Target, a PKD domain-containing protein from Kineococcus: MLLPVVTASDLRRLPLSGGLPAVQPGSGRVGINVPVNVYARAEPLTVSATVLGFPVRIRATPVSYTWDFGDGASLGPTRDPGAPYPRMRTTHTYARPGTYAVSLSTTYAGEYSVAGGEWLDIQGTVAVESSPVDLTALAATNVLVAP

Starting minibinder: MKKIIIKLGDLEIIVEIDKDDKMKIYVGGIVKPFKLDDKIIPFDVKVNGKEIDIIIFKNRLYFFKDDELFSAKL

Modelled complex:
């Protein structure tokens, strides 16, 4: 009798997120030469399935992140998902005005358990791309102030 | 103590910075205390039910009004 083996191909079929990228400021409007903070909100996912008549639990855990900032720059792969203010760790700065599509690739590693048995590693990983987040970079108009 | 008043249309932003680089920002009566450093300080405020993005970076305050980005040196 052969027990089911869960593969990276099976892991890829799970409803994995691309990492739910977030930006600050939240409007997605930024100044040229002013950093924007980016971070990922990917979480582990556990699902139950039936494979070859056996109950199987599969869990996918985010293990790395790669950012494409839409201006030719990228960041990663990194294990750091970043963080919102005040503990920001992943920022990017645009040098030119424009609208940029920012995307996140989140890489998942997987484990599975057959009929309540030990958790076994899934060989390989799966990378999932997020939907893009649009950022608009603008030149700022200087406002004169009295000292 | 340094005090900076930014007026643009119906928007008024008042920034007070003490000698220890502690900052207070007043926007529509809302006080936001911060410490000035070389990182960005992003925050949103509501003025008359409208969200306004403010960023502080390298002694400049950036804000949106009417789809334009403005900045003022602090």

All structures and effects on binding were computed, and none has been tested experimentally.

## Mutant 1

For F34K, F57H and D67E, the prediction was that binding went down relative to the starting binder, which remained the working design. Binder His57 kept the contacts of Phe57 with target Val34 and Pro35, although a more polar ring may suit this nonpolar patch less well. Lys34 lost a marginal contact with target Tyr85, and a new salt bridge from Glu67 to target Arg29 did not compensate.

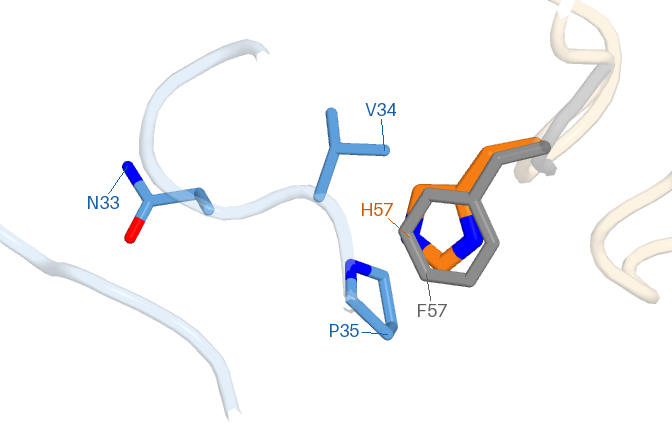
F57H beside target Val34 and Pro35, with the old side chain gray, the new one orange and target residues blue. Only one of the repeated predictions is pictured each time, with dashes for its possible hydrogen bonds; the text follows the consensus of the predictions, so the two can differ.

## Mutant 2

With F34Y, P42L and F57M, the binder was predicted to be much looser than the working design. Binder Pro42 had rested against target Gln24, Tyr85 and Met88, and Phe57 against target Val34 and Pro35. The mutant could not be placed reliably, so loss of the ring at position 57 was only one possible cause.

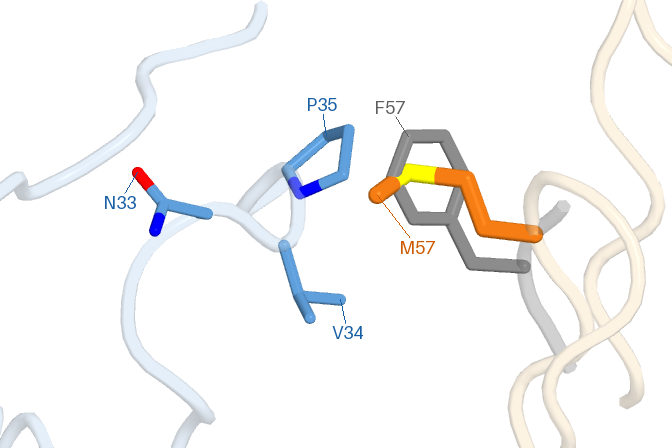
F57M beside target Asn33, Val34 and Pro35.

## Mutant 3

In terms of modeled binding, I41M, F57L, F70Y and S71E made the binder far inferior to the working design. Binder Ser71 had formed backbone hydrogen bonds with target Thr141 and Val143, which Phe70 also contacted. The other substitutions altered residues facing target Tyr85, Val34 and Pro35. No dependable complex emerged to show which region had suffered.

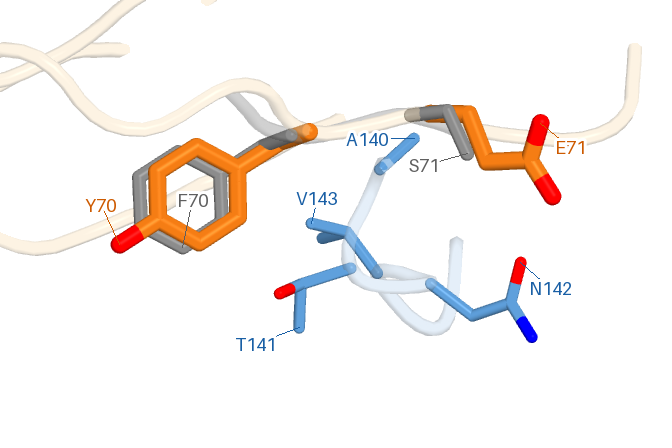
S71E and F70Y along target Ala140 to Val143.

## Mutant 4

Together, I5E, Y62S, L69I and F70S amounted to a large predicted loss for binding. Binder Tyr62 had covered target Val34 and Ala140, and Phe70 had covered target Thr141 and Val143. Replacing both rings with serine plausibly removed needed nonpolar surface, although the mutant's placement was too uncertain to confirm this.

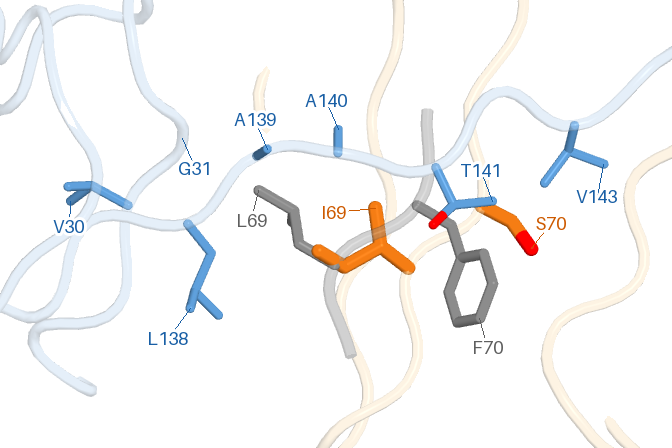
L69I and F70S, laid onto the working design's pose, near target Leu138, Ala140, Thr141 and Val143.

## Mutant 5

With P42I, F57H and D67E, predicted affinity decreased relative to the working design. Binder Ile42 touched target Gln24 and Pro25 but gave up the proline's contacts with target Tyr85 and Met88. His57 retained only target Pro35. These nonpolar losses may have outweighed the salt bridge from Glu67 to target Arg29.

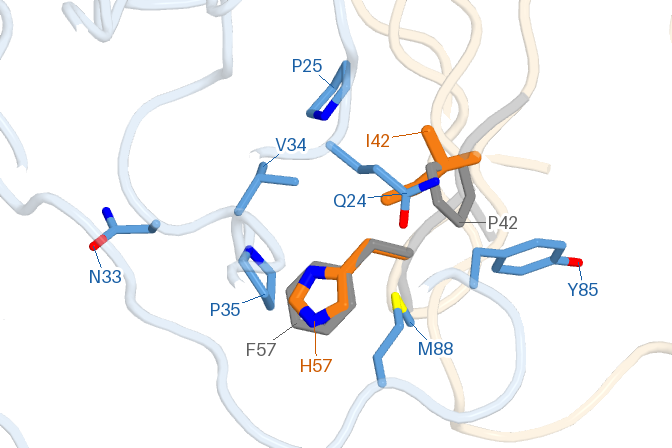
P42I and F57H among target Gln24, Pro25, Val34, Pro35, Tyr85 and Met88.

## Mutant 6

For P42D, F57R and R60Y, the prediction was that binding fell sharply. Charges were introduced at binder positions that had faced target Tyr85, Met88, Val34 and Pro35, where shedding water would probably be costly. The arginine that had hydrogen-bonded to target Asn142 was also removed. No reliable bound structure was available to check these explanations.

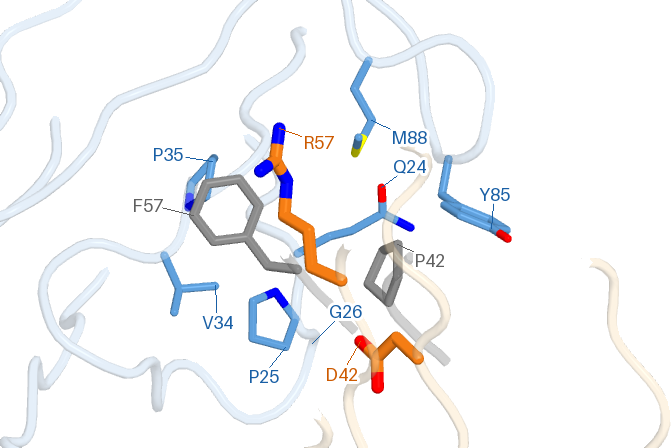
P42D and F57R near target Gln24, Val34, Pro35, Tyr85 and Met88.

## Mutant 7

The mutant carrying F57Y, D67E and L69I was predicted to bind more loosely than the working design. Binder Tyr57 still met target Val34 and Pro35, while Ile69 preserved the contacts with target Leu138 and Ala140 and the backbone bond to Thr141. Glu67 added a salt bridge to target Arg29, so the contacts did not explain the decline.

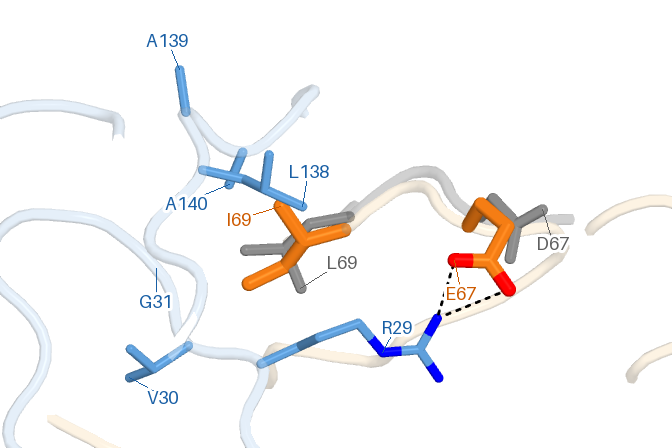
L69I and D67E near target Arg29, Leu138 and Ala140.

## Mutant 8

In terms of predicted binding, I40L, D53E and I54F made the binder superior, and this mutant became the working design. Binder Glu53 kept the hydrogen bond to target Ser27 and, being longer than aspartate, reached target Arg29 to form a salt bridge. Leu40 lay against target Pro35 and Met88 as isoleucine had, while position 54 stayed off the interface. Elsewhere, binder Glu68 gained a hydrogen bond to target Thr141. No single substitution could be credited.

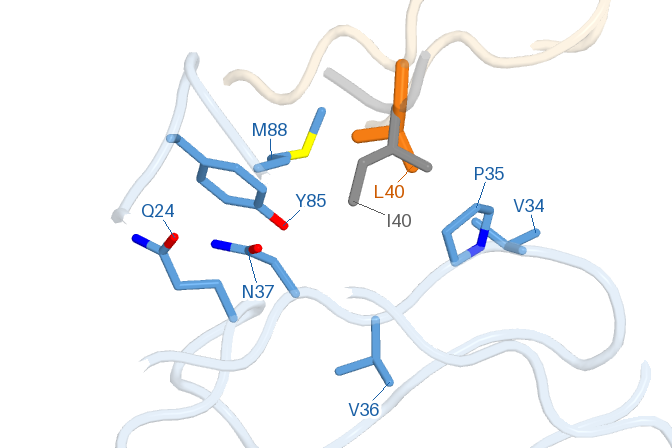
I40L beside target Pro35 and Met88.

## Mutant 9

K3M, I4K and F70I together represented a predicted loss for binding. Binder Ile70 retained target Val143 but lost the phenylalanine's contact with Thr141, and Lys4 put a charged side chain against nonpolar target Val145. Either could have contributed, despite a new backbone bond from binder Ile5 to target Ala146. Met3 only grazed target Pro147.

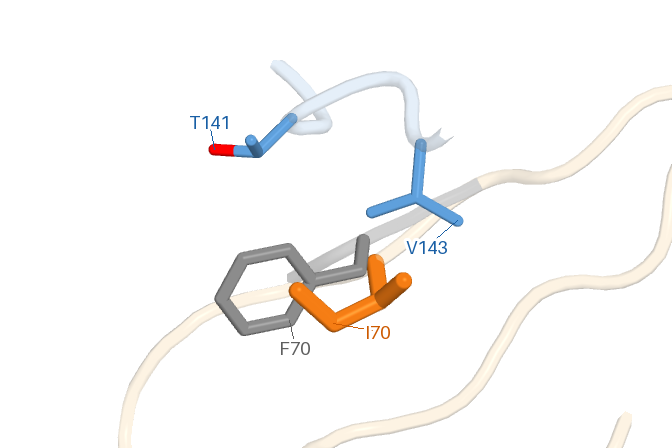
F70I beside target Thr141 and Val143.

## Mutant 10

With L40E, E53D, D67E and K73R, computed affinity decreased greatly relative to the working design. Binder Glu40 lost target Pro35 and only brushed Tyr85 and Met88, suggesting that a carboxylate suited this hydrophobic patch poorly. Asp53 gave up the salt bridge to target Arg29 but added contacts with target Pro25 and the Ser27 backbone. Binder positions 67 and 73 kept their partners.

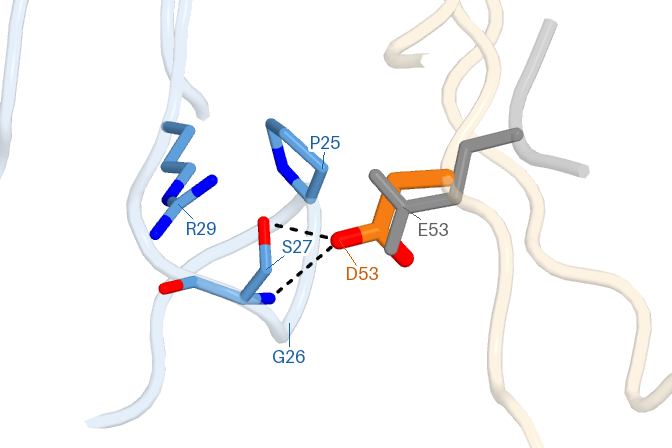
E53D beside target Pro25, Gly26, Ser27 and Arg29.

## Mutant 11

For I25V, E53D and I55V, the prediction was that binding went up, and all three were carried forward. Binder Asp53 again traded target Arg29 for Pro25 and the Ser27 backbone, so that exchange probably did not explain the preceding result. Val55 added target Pro25 to the existing Val34 contact, while Val25 made no lasting contact. Binder Phe34 gained target Tyr85, and Pro42 gained target Gln24 and Met88, consistent with closer seating.

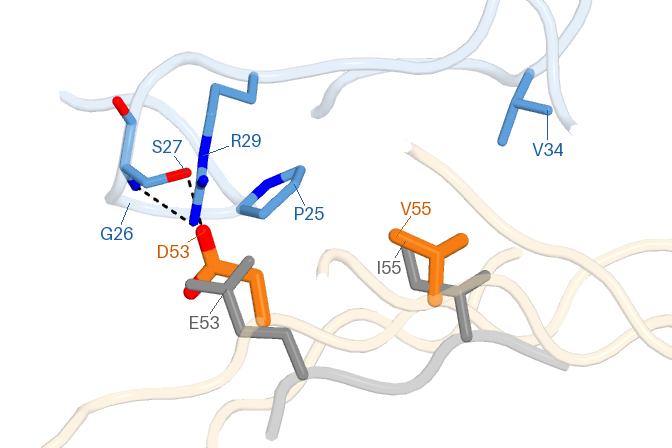
E53D and I55V near target Pro25, Ser27, Arg29 and Val34.

## Mutant 12

With I5M, F57Y, R60Y and L69W, the binder was predicted to be on par with the working design, which was retained. Binder Trp69 kept the leucine's contacts, extended to target Pro25, Arg29 and Val30, and hydrogen-bonded to the Val30 backbone. Met5 formed a backbone bond with target Ala146, and Tyr57 matched the phenylalanine's contacts. The gains may have been offset by losing the links from binder Arg60 to target Asn142 and from binder Asp67 to target Arg29.

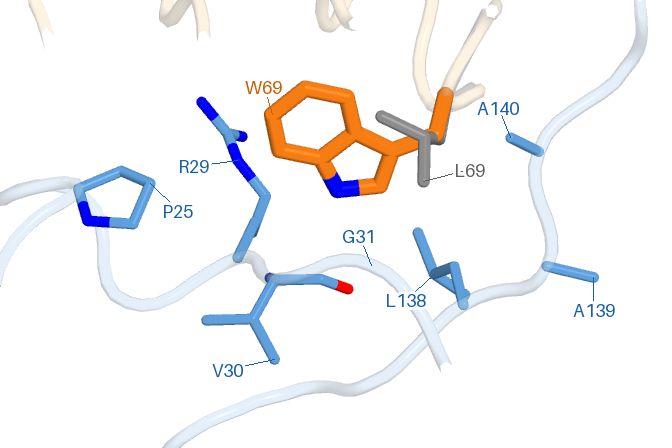
L69W among target Pro25, Arg29, Val30, Leu138 and Ala140.

## Mutant 13

In terms of computed binding, the mutant with I6F, F34Y, F64W and F70T was inferior to the working design. Binder Thr70 lost target Thr141, as Ile70 had. Trp64 bonded to the backbone of target Arg29 but lost Val30, and the salt bridge from binder Asp67 disappeared. Binder positions 6 and 34 kept their partners, leaving the other two substitutions as likelier causes.

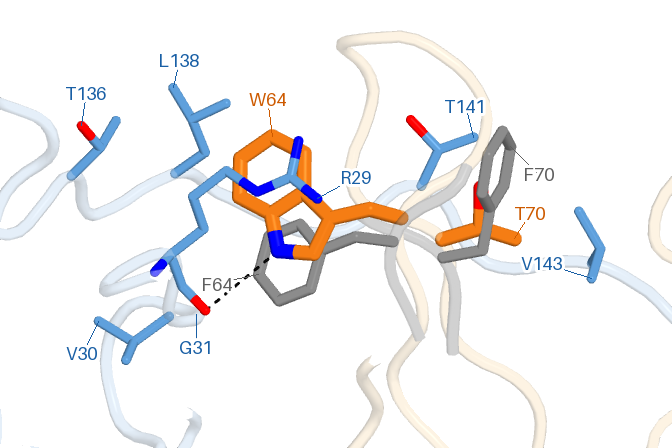
F64W and F70T near target Arg29, Val30, Leu138, Thr141 and Val143.

## Mutant 14

V25I, P42L, D53E and F64L amounted to a predicted gain for binding and entered the working design. Binder Leu42 met target Gln24, Tyr85 and Met88, as proline had, but offered more nonpolar surface. Glu53 added a hydrogen bond to the backbone of target Gly26 and lay against Ser27. These changes may have outweighed the smaller Leu64 retaining only target Arg29, and binder Phe34 and Ile41 leaving target Tyr85. Binder Ile25 lay outside the interface.

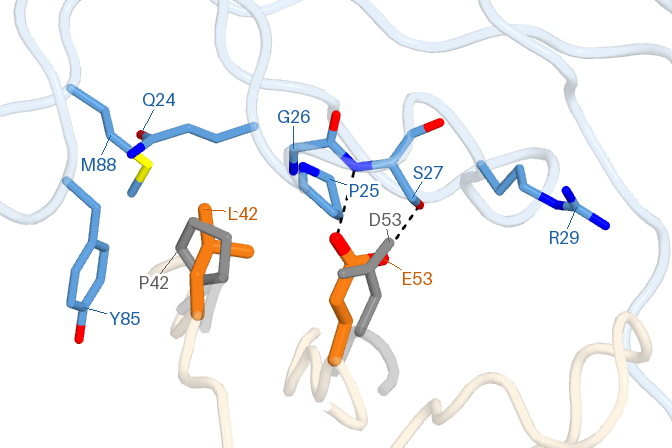
D53E and P42L near target Gln24 to Ser27, Tyr85 and Met88.

## Mutant 15

With E53D, L64F and F70Y, modeled affinity decreased relative to the working design. Binder Asp53 still bonded to target Ser27 but lost Pro25 and the Gly26 and Ser27 backbone. Phe64 regained target Leu138, and Tyr70 kept target Thr141 and Val143. The reduced hold on the target loop or the added hydroxyl could have been responsible.

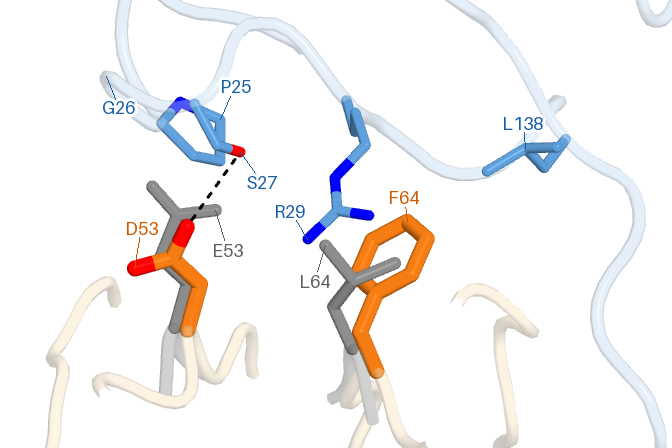
E53D and L64F near target Pro25, Ser27, Arg29 and Leu138.

## Mutant 16

For K22N, E53D, L64F and F70Y, the prediction was that binding went down relative to the working design. Binder position 22 had no stable target contact before or after. Asp53 kept target Pro25 this time but again lost the bonds to the loop backbone. Phe64 and Tyr70 behaved as before, and binder Glu68 lost its hydrogen bond to target Thr141.

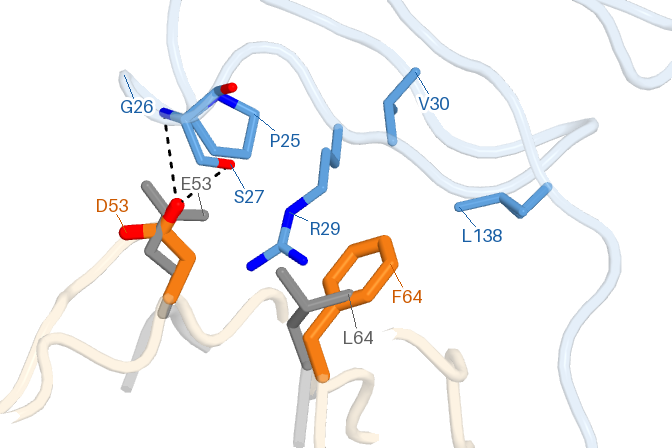
E53D and L64F near target Pro25, Ser27, Arg29, Val30 and Leu138.

## Mutant 17

The mutant carrying I6V, K22N, E53D and F57Y was predicted to bind about as tightly as the working design and was not adopted. Here binder Asp53 preserved the bonds to the backbone of target Gly26 and Ser27, suggesting that these mattered more than side-chain length. Tyr57 maintained the contacts with target Val34 and Pro35, while binder Val6 and Asn22 made little or no contact.

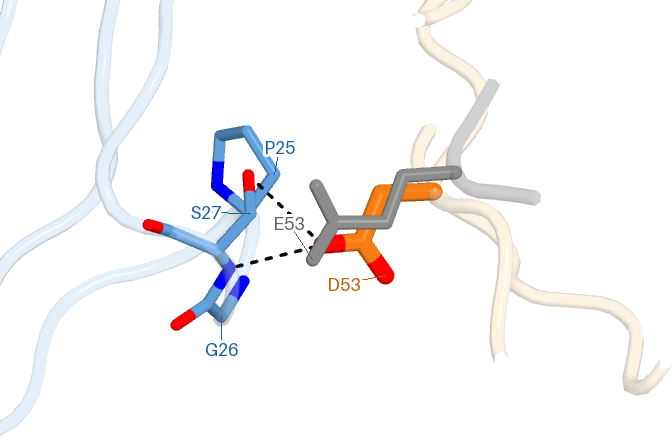
E53D beside target Pro25, Gly26 and Ser27.

## Final design and target preferences

Mutant 14 was the best design overall, with predicted binding far better than at the start. It carried I40L, P42L, D53E, I54F, I55V and F64L.

Final sequence: MKKIIIKLGDLEIIVEIDKDDKMKIYVGGIVKPFKLDDKLILFDVKVNGKEIEFVIFKNRLYFLKDDELFSAKL

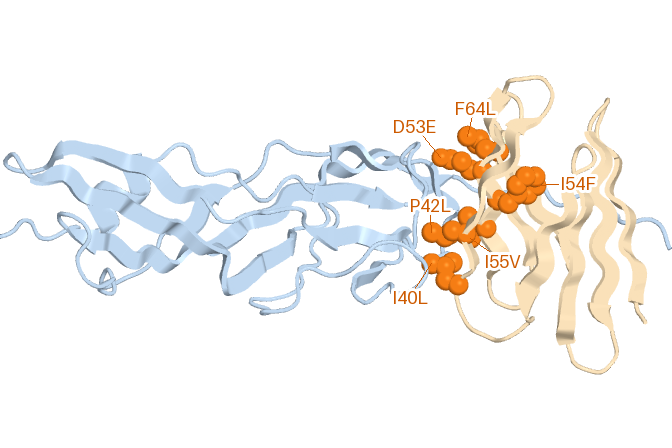
The final complex, with the target pale blue, the binder pale orange and side chains that differ from the start as orange spheres.

The predictions favored a binder whose strand at positions 69 to 71 paired with the backbone of target Thr141 and Val143, supported by nonpolar side chains. Binder Leu69 covered target Leu138 and Ala140, Phe70 covered target Thr141 and Val143, and Ile4 met target Val145. Aromatic rings at binder positions 57 and 62 sat against target Val34, with tyrosine apparently tolerated at 57. Leucines at binder positions 40 and 42 suited the patch formed by target Pro35, Tyr85 and Met88. An acidic residue at binder position 53, preferably one reaching the backbone of target Gly26 and Ser27, supplied a polar anchor, alongside binder Arg60 and Glu68 at target Asn142 and Thr141.

The predictions disfavored mutants that placed charge at binder positions 4, 40, 42 or 57, put histidine or a nonaromatic residue at 57, put serine at 62, or replaced Phe70. D67E appeared only in mutants predicted to be weaker, despite its salt bridge. Because substitutions were always made in groups, each of these preferences remained an inference.